# Substitutions in a minibinder against a MobB domain protein

The target is a molybdopterin-guanine dinucleotide biosynthesis protein B (MobB) domain-containing protein from Paenibacillaceae, and the binder is a 74-residue minibinder. All structures and binding effects here are computed rather than measured, so they may be mistaken.

Target sequence: MPTSIIQIVGFKNTGKTTLTAALVKQLAEAGCRVGTVKHDGHDFDIDHPGTDTWQHREAGAHKIAITSPHRTAIMEQRPTPLNELLQQFREMDWVIVEGFKQERYPKIVLIRKEEDEALVMQLEQVVAVASWYPVSFDGLPVFTVEDSAGMAAWIREERGKGAFVLEEPT

Starting design: SYMIDLARRAAKDEGEFQTVLRELIRLGERNVELEAKLAANATPELQEEHRRNQHQMALLEGLLMIRAGVDFDD

Predicted starting complex, target first:
Amino acid sequence: MPTSIIQIVGFKNTGKTTLTAALVKQLAEAGCRVGTVKHDGHDFDIDHPGTDTWQHREAGAHKIAITSPHRTAIMEQRPTPLNELLQQFREMDWVIVEGFKQERYPKIVLIRKEEDEALVMQLEQVVAVASWYPVSFDGLPVFTVEDSAGMAAWIREERGKGAFVLEEPT
Amino acid sequence: SYMIDLARRAAKDEGEFQTVLRELIRLGERNVELEAKLAANATPELQEEHRRNQHQMALLEGLLMIRAGVDFDD
Repeated sequence: MPTSIIQIVGFKNTGKTTLTAALVKQLAEAGCRVGTVKHDGHDFDIDHPGTDTWQHREAGAHKIAITSPHRTAIMEQRPTPLNELLQQFREMDWVIVEGFKQERYPKIVLIRKEEDEALVMQLEQVVAVASWYPVSFDGLPVFTVEDSAGMAAWIREERGKGAFVLEEPT
Repeated sequence: SYMIDLARRAAKDEGEFQTVLRELIRLGERNVELEAKLAANATPELQEEHRRNQHQMALLEGLLMIRAGVDFDD
């Protein structure tokens, strides 16, 4: 079965990371192989000052890899477009993308305040809403933000109908 | 419907952005007036207009947040 994709989007402090983690847990417990991609609009650092790989980066390395018996990290000193990143996840059953709200993949929009409803109206490929408060939108399922089990069941059911396919590059 | 269409146009055009700002100001001024009227005589009609205008203002504020790039961070 081809890899499925869903974005989790919303303004700051709407619970994107909490919902993403909850959906990962639900899908992994259901036996799915799950990848995640996150947009960070600021600089970030996963390495620590003084480590061997940190020293390689400080010396000017543009691409760094570290591997051990149980895990591998690859770091590149360039921005990577989402579509390029996603090609590295094709062995997964699911890729959950936290953020990238302007990208046009199927997405769940998190809303916490009425201002956030503008995202539901503006963004493309909104398939569901996760809400902190009672609300309805014509033609869209709305889940409470705590109902990660309901959301996970729903996206899996829709996947069985052919939704959320990560299409091959053209 | 009107507010949704306005929000979509304003995301694409600077002139539409200025229209959103003018509408936000108009609704804000109307809501100050409505709050005074509600304090004097709360009717269902005034309460519904006030709530509808608050919702419309919230949507416009959300549009401005999207255009300003609020939320490039997680």

The binder lays its third helix against a helix of the target. Binder His55, Ala58, Leu59, Leu63 and Ile66 cover the stretch from target Glu114 to Gln122, with binder Glu61 near target Glu115. Binder Met65 and Ile66 meet Phe11 in a target loop, and Asp73, in the binder's C-terminal tail, rests against target Lys12. Each trial alters the best design so far, called the parent.

## Trial 1: Gly62 to His

Binder Gly62, in helix 3, lightly brushes target Phe11, Glu115 and Ala118. The predicted verdict on histidine here is a large loss. No reliable bound arrangement emerges. Glycine probably lets the helices approach closely, leaving no room for a ring.

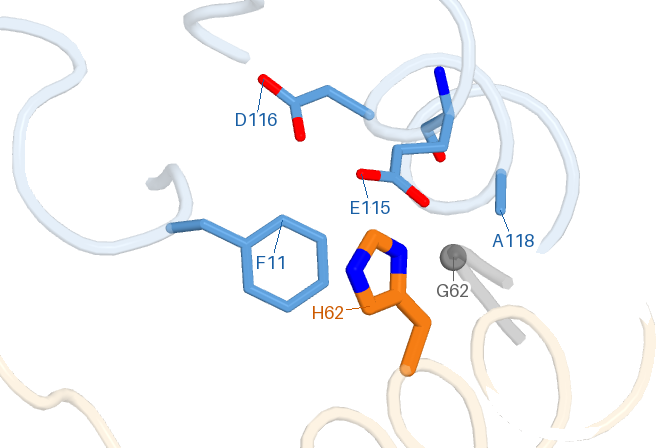
Gly62 to His beside target Phe11, Glu115 and Ala118, with the old side chain gray, the new one orange and target residues blue. Dashes in these pictures mark polar contacts in a single prediction; the text follows the consensus of the predictions, so the two can differ.

## Trial 2: Arg51 to Phe and Asp74 to Ala

Binder Arg51, in helix 3, has no consistent target contact, while Asp74, ending the tail, grazes target Lys16 and His39. With phenylalanine and alanine in their places, predicted binding is greatly diminished. The binder cannot be placed with confidence. Losing an acid near a lysine may matter, but the two effects cannot be separated.

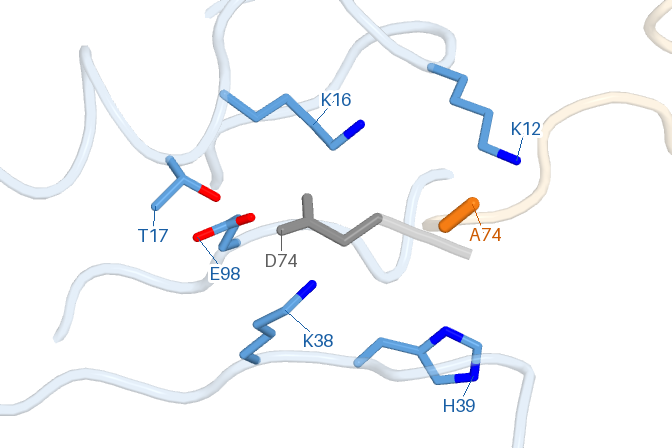
Asp74 to Ala, with target residues including Lys12, Lys16 and His39.

## Trial 3: Asp71 to Glu

Binder Asp71, in the tail, only just reaches target Lys12. Once it is lengthened to glutamate, binding is expected to stay about level, and the parent is retained.

Glu71 makes a backbone-to-backbone hydrogen bond with target Lys12 and also hydrogen-bonds to His42. Binder Val70 settles against target Phe11, and binder Asp74 bonds to the backbone of target Asn13. More contacts need not mean a better design, perhaps because burying polar groups and ordering a tail both have costs.

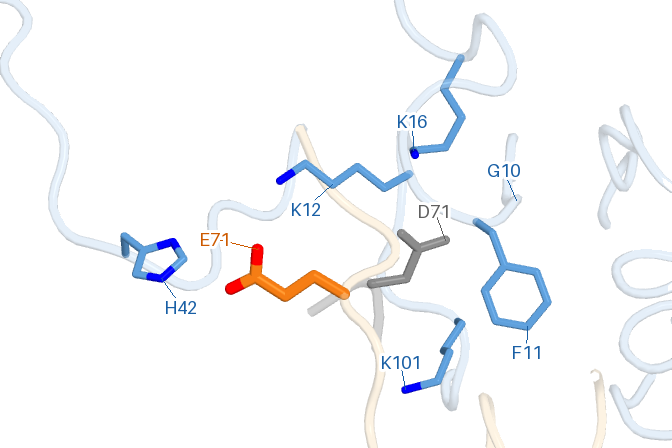
Asp71 to Glu, with target residues including Phe11, Lys12 and His42.

## Trial 4: Ala11 to Gln and Asp71 to Gly

Binder Ala11 lies in a loop without a lasting target contact, and Asp71 skims target Lys12. Together, the substitutions strengthen predicted binding, and this variant becomes the parent.

Gln11 finds no partner, while Gly71 forms a backbone hydrogen bond with target Lys12. Glu71 makes that bond too, without benefit, so the bond alone is an incomplete explanation. Glycine may let the tail adopt the required shape with less strain, though this trial cannot divide the credit.

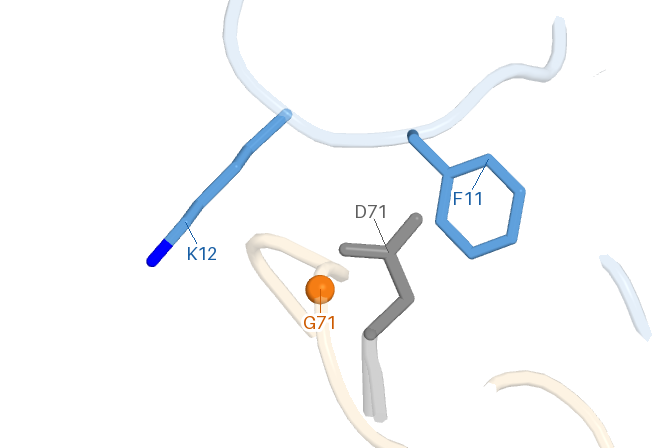
Asp71 to Gly near target Phe11 and Lys12, with the old binder laid onto the new pose.

## Trial 5: Asp73 to Glu and Asp74 to Asn

In the new parent, binder Asp73 lies against target Lys12 and forms a salt bridge with Lys16. Binder Asp74 meets target His39 and pairs with Lys101. With both substitutions, the modelled complex seems far more loosely bound. It has no dependable structure. Lengthening one acid and neutralizing the other could disturb either salt bridge, or both.

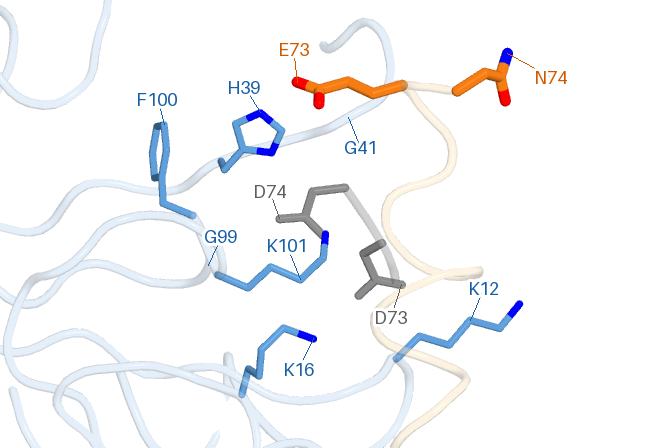
Asp73 to Glu and Asp74 to Asn, laid onto the earlier design's pose, near target Lys12, Lys16, His39 and Lys101.

## Trial 6: Gln11 to Ala

Binder Gln11, which has no regular target partner, returns to alanine. The computed verdict is neutral, so the parent keeps glutamine. Ala11 makes only glancing contact with target Gln122. Because this variant differs from the start only by Gly71, it points to glycine as the source of the gain in trial 4.

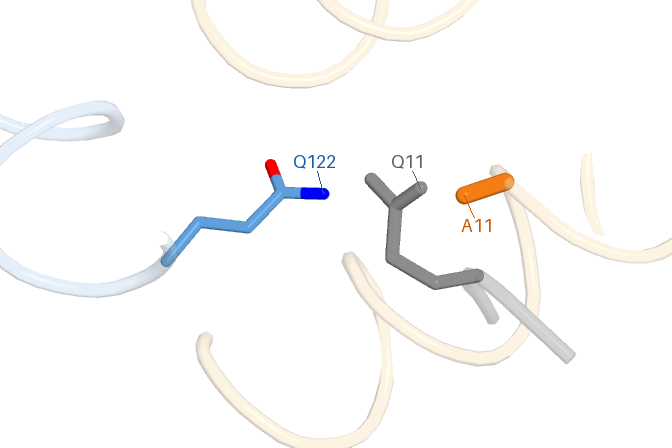
Gln11 to Ala, with target Gln122.

## Trial 7: His55 to Tyr and Ile66 to Phe

In helix 3, binder His55 rests on target Glu114 and hydrogen-bonds to Glu117, while binder Ile66 nestles against target Ala118, Leu119 and Gln122. When both become larger aromatics, predicted binding is sharply diminished. No trustworthy placement results. Either ring might crowd the adjoining helices, and neither is tested alone.

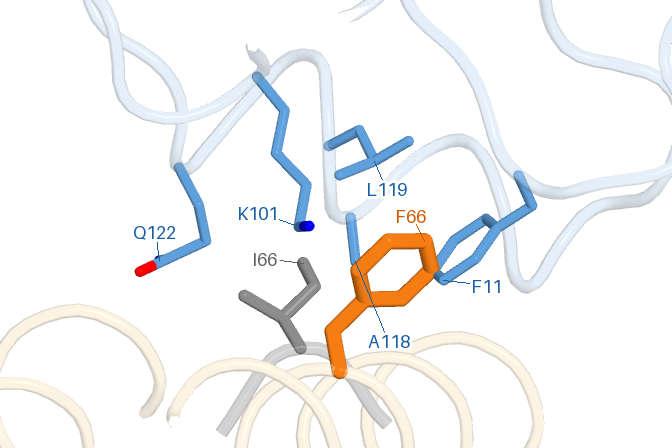
Ile66 to Phe, laid onto the earlier design's pose, near target Phe11, Ala118, Leu119 and Gln122.

## Trial 8: His55 to Gln and Val70 to Met

Binder His55 engages target Glu114 and Glu117, and Val70, in the tail, has marginal contact with target Phe11. Once both are replaced, binding is expected to fall far below the parent's. The bound geometry is uncertain. Glutamine may fail to reproduce histidine's fit, or the longer methionine may displace the tail.

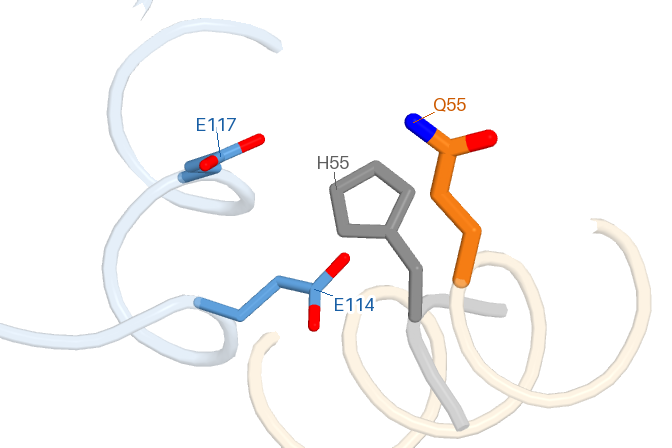
His55 to Gln, with target Glu114 and Glu117.

## Trial 9: His55 to Arg

Binder His55 now changes alone, opposite the same two target glutamates. Arginine weakens predicted binding.

Arg55 keeps the contact with target Glu114 and forms salt bridges with both Glu114 and Glu117. Meanwhile, binder Asp74 trades its salt bridge to target Lys101 for a backbone hydrogen bond with Gly41. Exposed salt bridges often contribute little, and these may not repay the cost of ordering a long side chain and rearranging the tail.

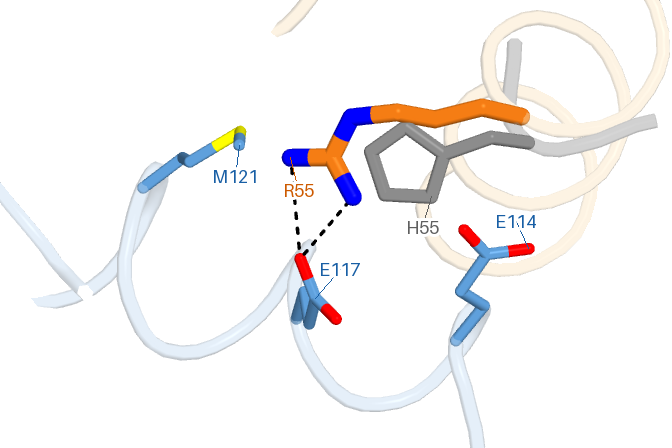
His55 to Arg, with target Glu114, Glu117 and Met121.

## Trial 10: Asp73 to Asn

Binder Asp73 touches target Lys12 and pairs with Lys16. With asparagine there, the modelled complex seems much more loosely bound. The new contacts cannot be read reliably. Asparagine is similar in size but uncharged, which suggests that the negative charge matters beside these lysines.

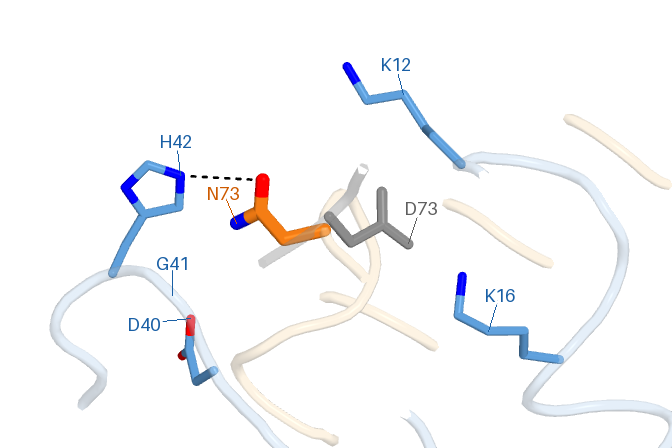
Asp73 to Asn, with target residues including Lys12 and Lys16.

## Trial 11: Phe72 to Leu

Binder Phe72, in the tail, sits among target Gly10, Phe11, Lys101 and Leu119. For leucine, the predicted verdict is a loss. Leu72 no longer reaches Gly10 but keeps the other partners. It is still hydrophobic, yet probably fills the site less completely than the flat ring.

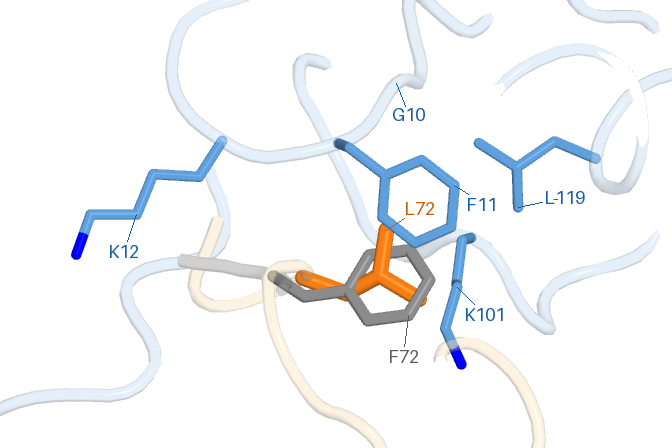
Phe72 to Leu, with target Gly10, Phe11, Lys12, Lys101 and Leu119.

## Trial 12: Phe72 to Val

Here valine replaces binder Phe72 in that same site between target Phe11, Lys101 and Leu119. Computed binding is severely diminished. The binder finds no convincing position. Short and branched near the backbone, valine likely reaches even less of the site than leucine does.

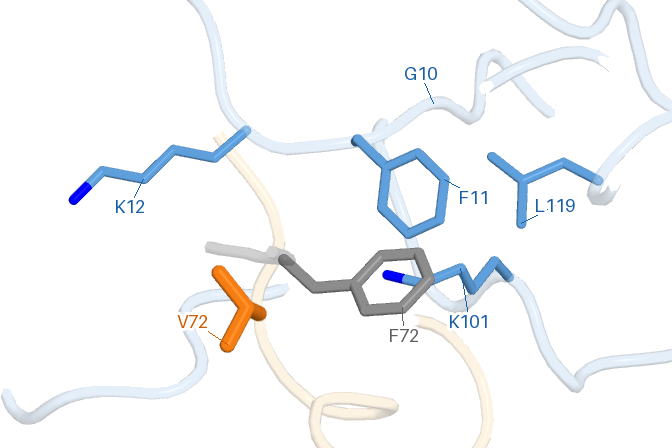
Phe72 to Val, with target Gly10, Phe11, Lys12, Lys101 and Leu119.

## Trial 13: Glu61 to Lys

Binder Glu61, in helix 3, lies close to the likewise negative target Glu115. Once it becomes lysine, binding is expected to increase, and the variant becomes the parent. Lys61 lies against Glu115 and forms a salt bridge with it. Unlike Arg55, this positive side chain removes a repulsion as well as adding an attraction, which plausibly explains the different result.

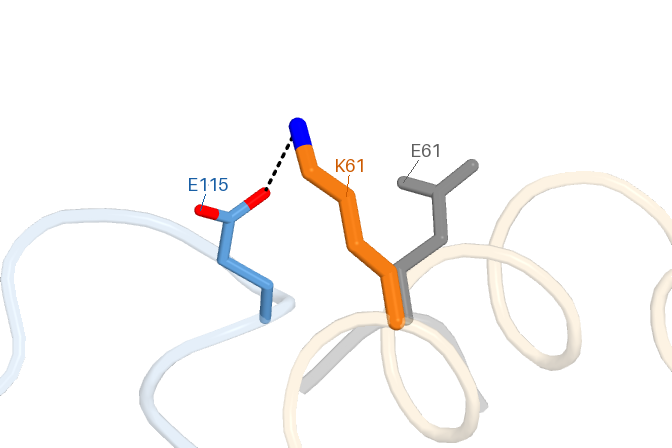
Glu61 to Lys, with target Glu115.

## Trial 14: Val32 to Ala and Phe72 to Asp

Binder Val32, in helix 2, makes no sustained target contact, while Phe72 touches target Gly10, Phe11, Lys101 and Leu119. The pair of substitutions weakens predicted binding.

Ala32 remains unengaged. Asp72 keeps only target Lys101, now with a salt bridge, and target Lys16 switches partners from binder Asp73 to Asp74. Lost hydrophobic packing is the likely cost. The new charge pair may explain why the drop is milder than with valine, although the parent differs and position 32 also changes.

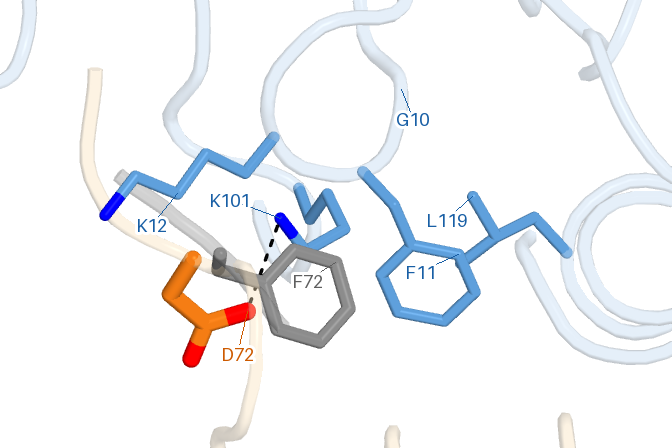
Phe72 to Asp, with target Gly10, Phe11, Lys12, Lys101 and Leu119.

## Trial 15: Gln54 to Arg

Binder Gln54 belongs to helix 3 but has no persistent contact with the target. With arginine, the modelled complex seems about as tightly bound, and the parent stands. Arg54 finds no partner either, so its charge is probably too distant from the target's glutamates to help.

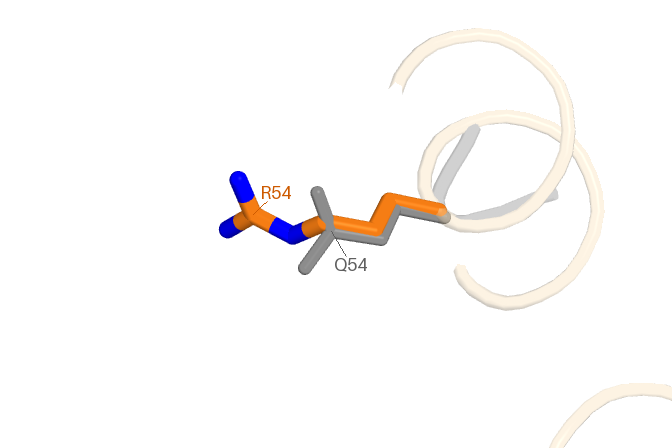
Gln54 to Arg, with no target residue close enough to be drawn.

## Trial 16: Gln11 to Ala and Glu49 to Ala

Neither binder Gln11, in its loop, nor Glu49, in helix 3, holds a target contact. When both become alanine, predicted binding is enhanced, and both substitutions are kept.

Neither alanine engages the target, and binder Leu63 loses contact with target Ala118, so the contacts do not explain the gain. Gln11 to Ala is neutral on an earlier parent, which hints that position 49 is responsible. Alanine there might stabilize the helix or ease long-range repulsion from the target's acidic patch.

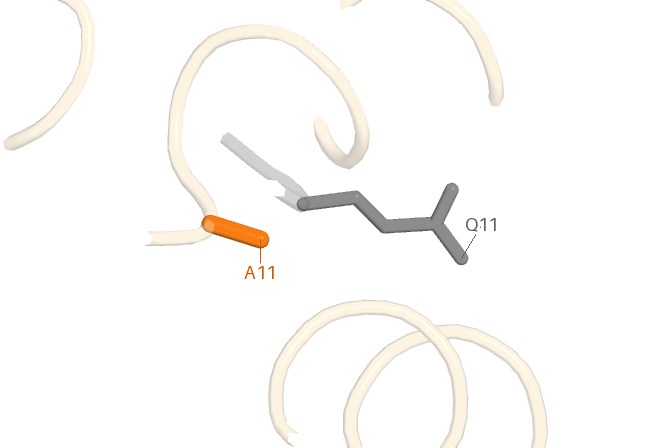
Gln11 to Ala, with no target residue close enough to be drawn.

## The best design and what the target wants

The design from trial 16 ranks highest, with predicted binding far better than the start's and a confidently modelled interface. Its net substitutions are Glu49 to Ala, Glu61 to Lys and Asp71 to Gly.

Final design: SYMIDLARRAAKDEGEFQTVLRELIRLGERNVELEAKLAANATPELQEAHRRNQHQMALLKGLLMIRAGVGFDD

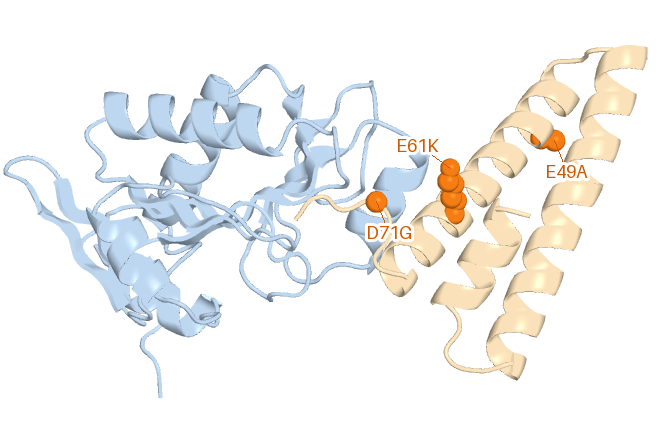
The whole final complex, with the target pale blue, the binder pale orange and the side chains that differ from the start as orange spheres.

Along binder helix 3, the predictions favor a close fit: histidine at 55 against target Glu114, lysine at 61 opposite target Glu115, and glycine at 62. Binder Ala58, Leu59, Leu63, Met65 and Ile66 supply nonpolar packing, though none is varied alone. Away from the interface, alanine at 49 is tentatively preferred.

In the binder's tail, the predictions favor glycine at 71, whose backbone bonds to target Lys12, phenylalanine at 72 against target Phe11 and Leu119, and aspartate at 73 paired with target Lys16. Binder Asp74 seems worth keeping, but it only ever changes alongside another residue.

The predictions argue against bulk at binder position 62, an acid at 61, arginine at 55, a smaller side chain at 72 and loss of the charge at 73.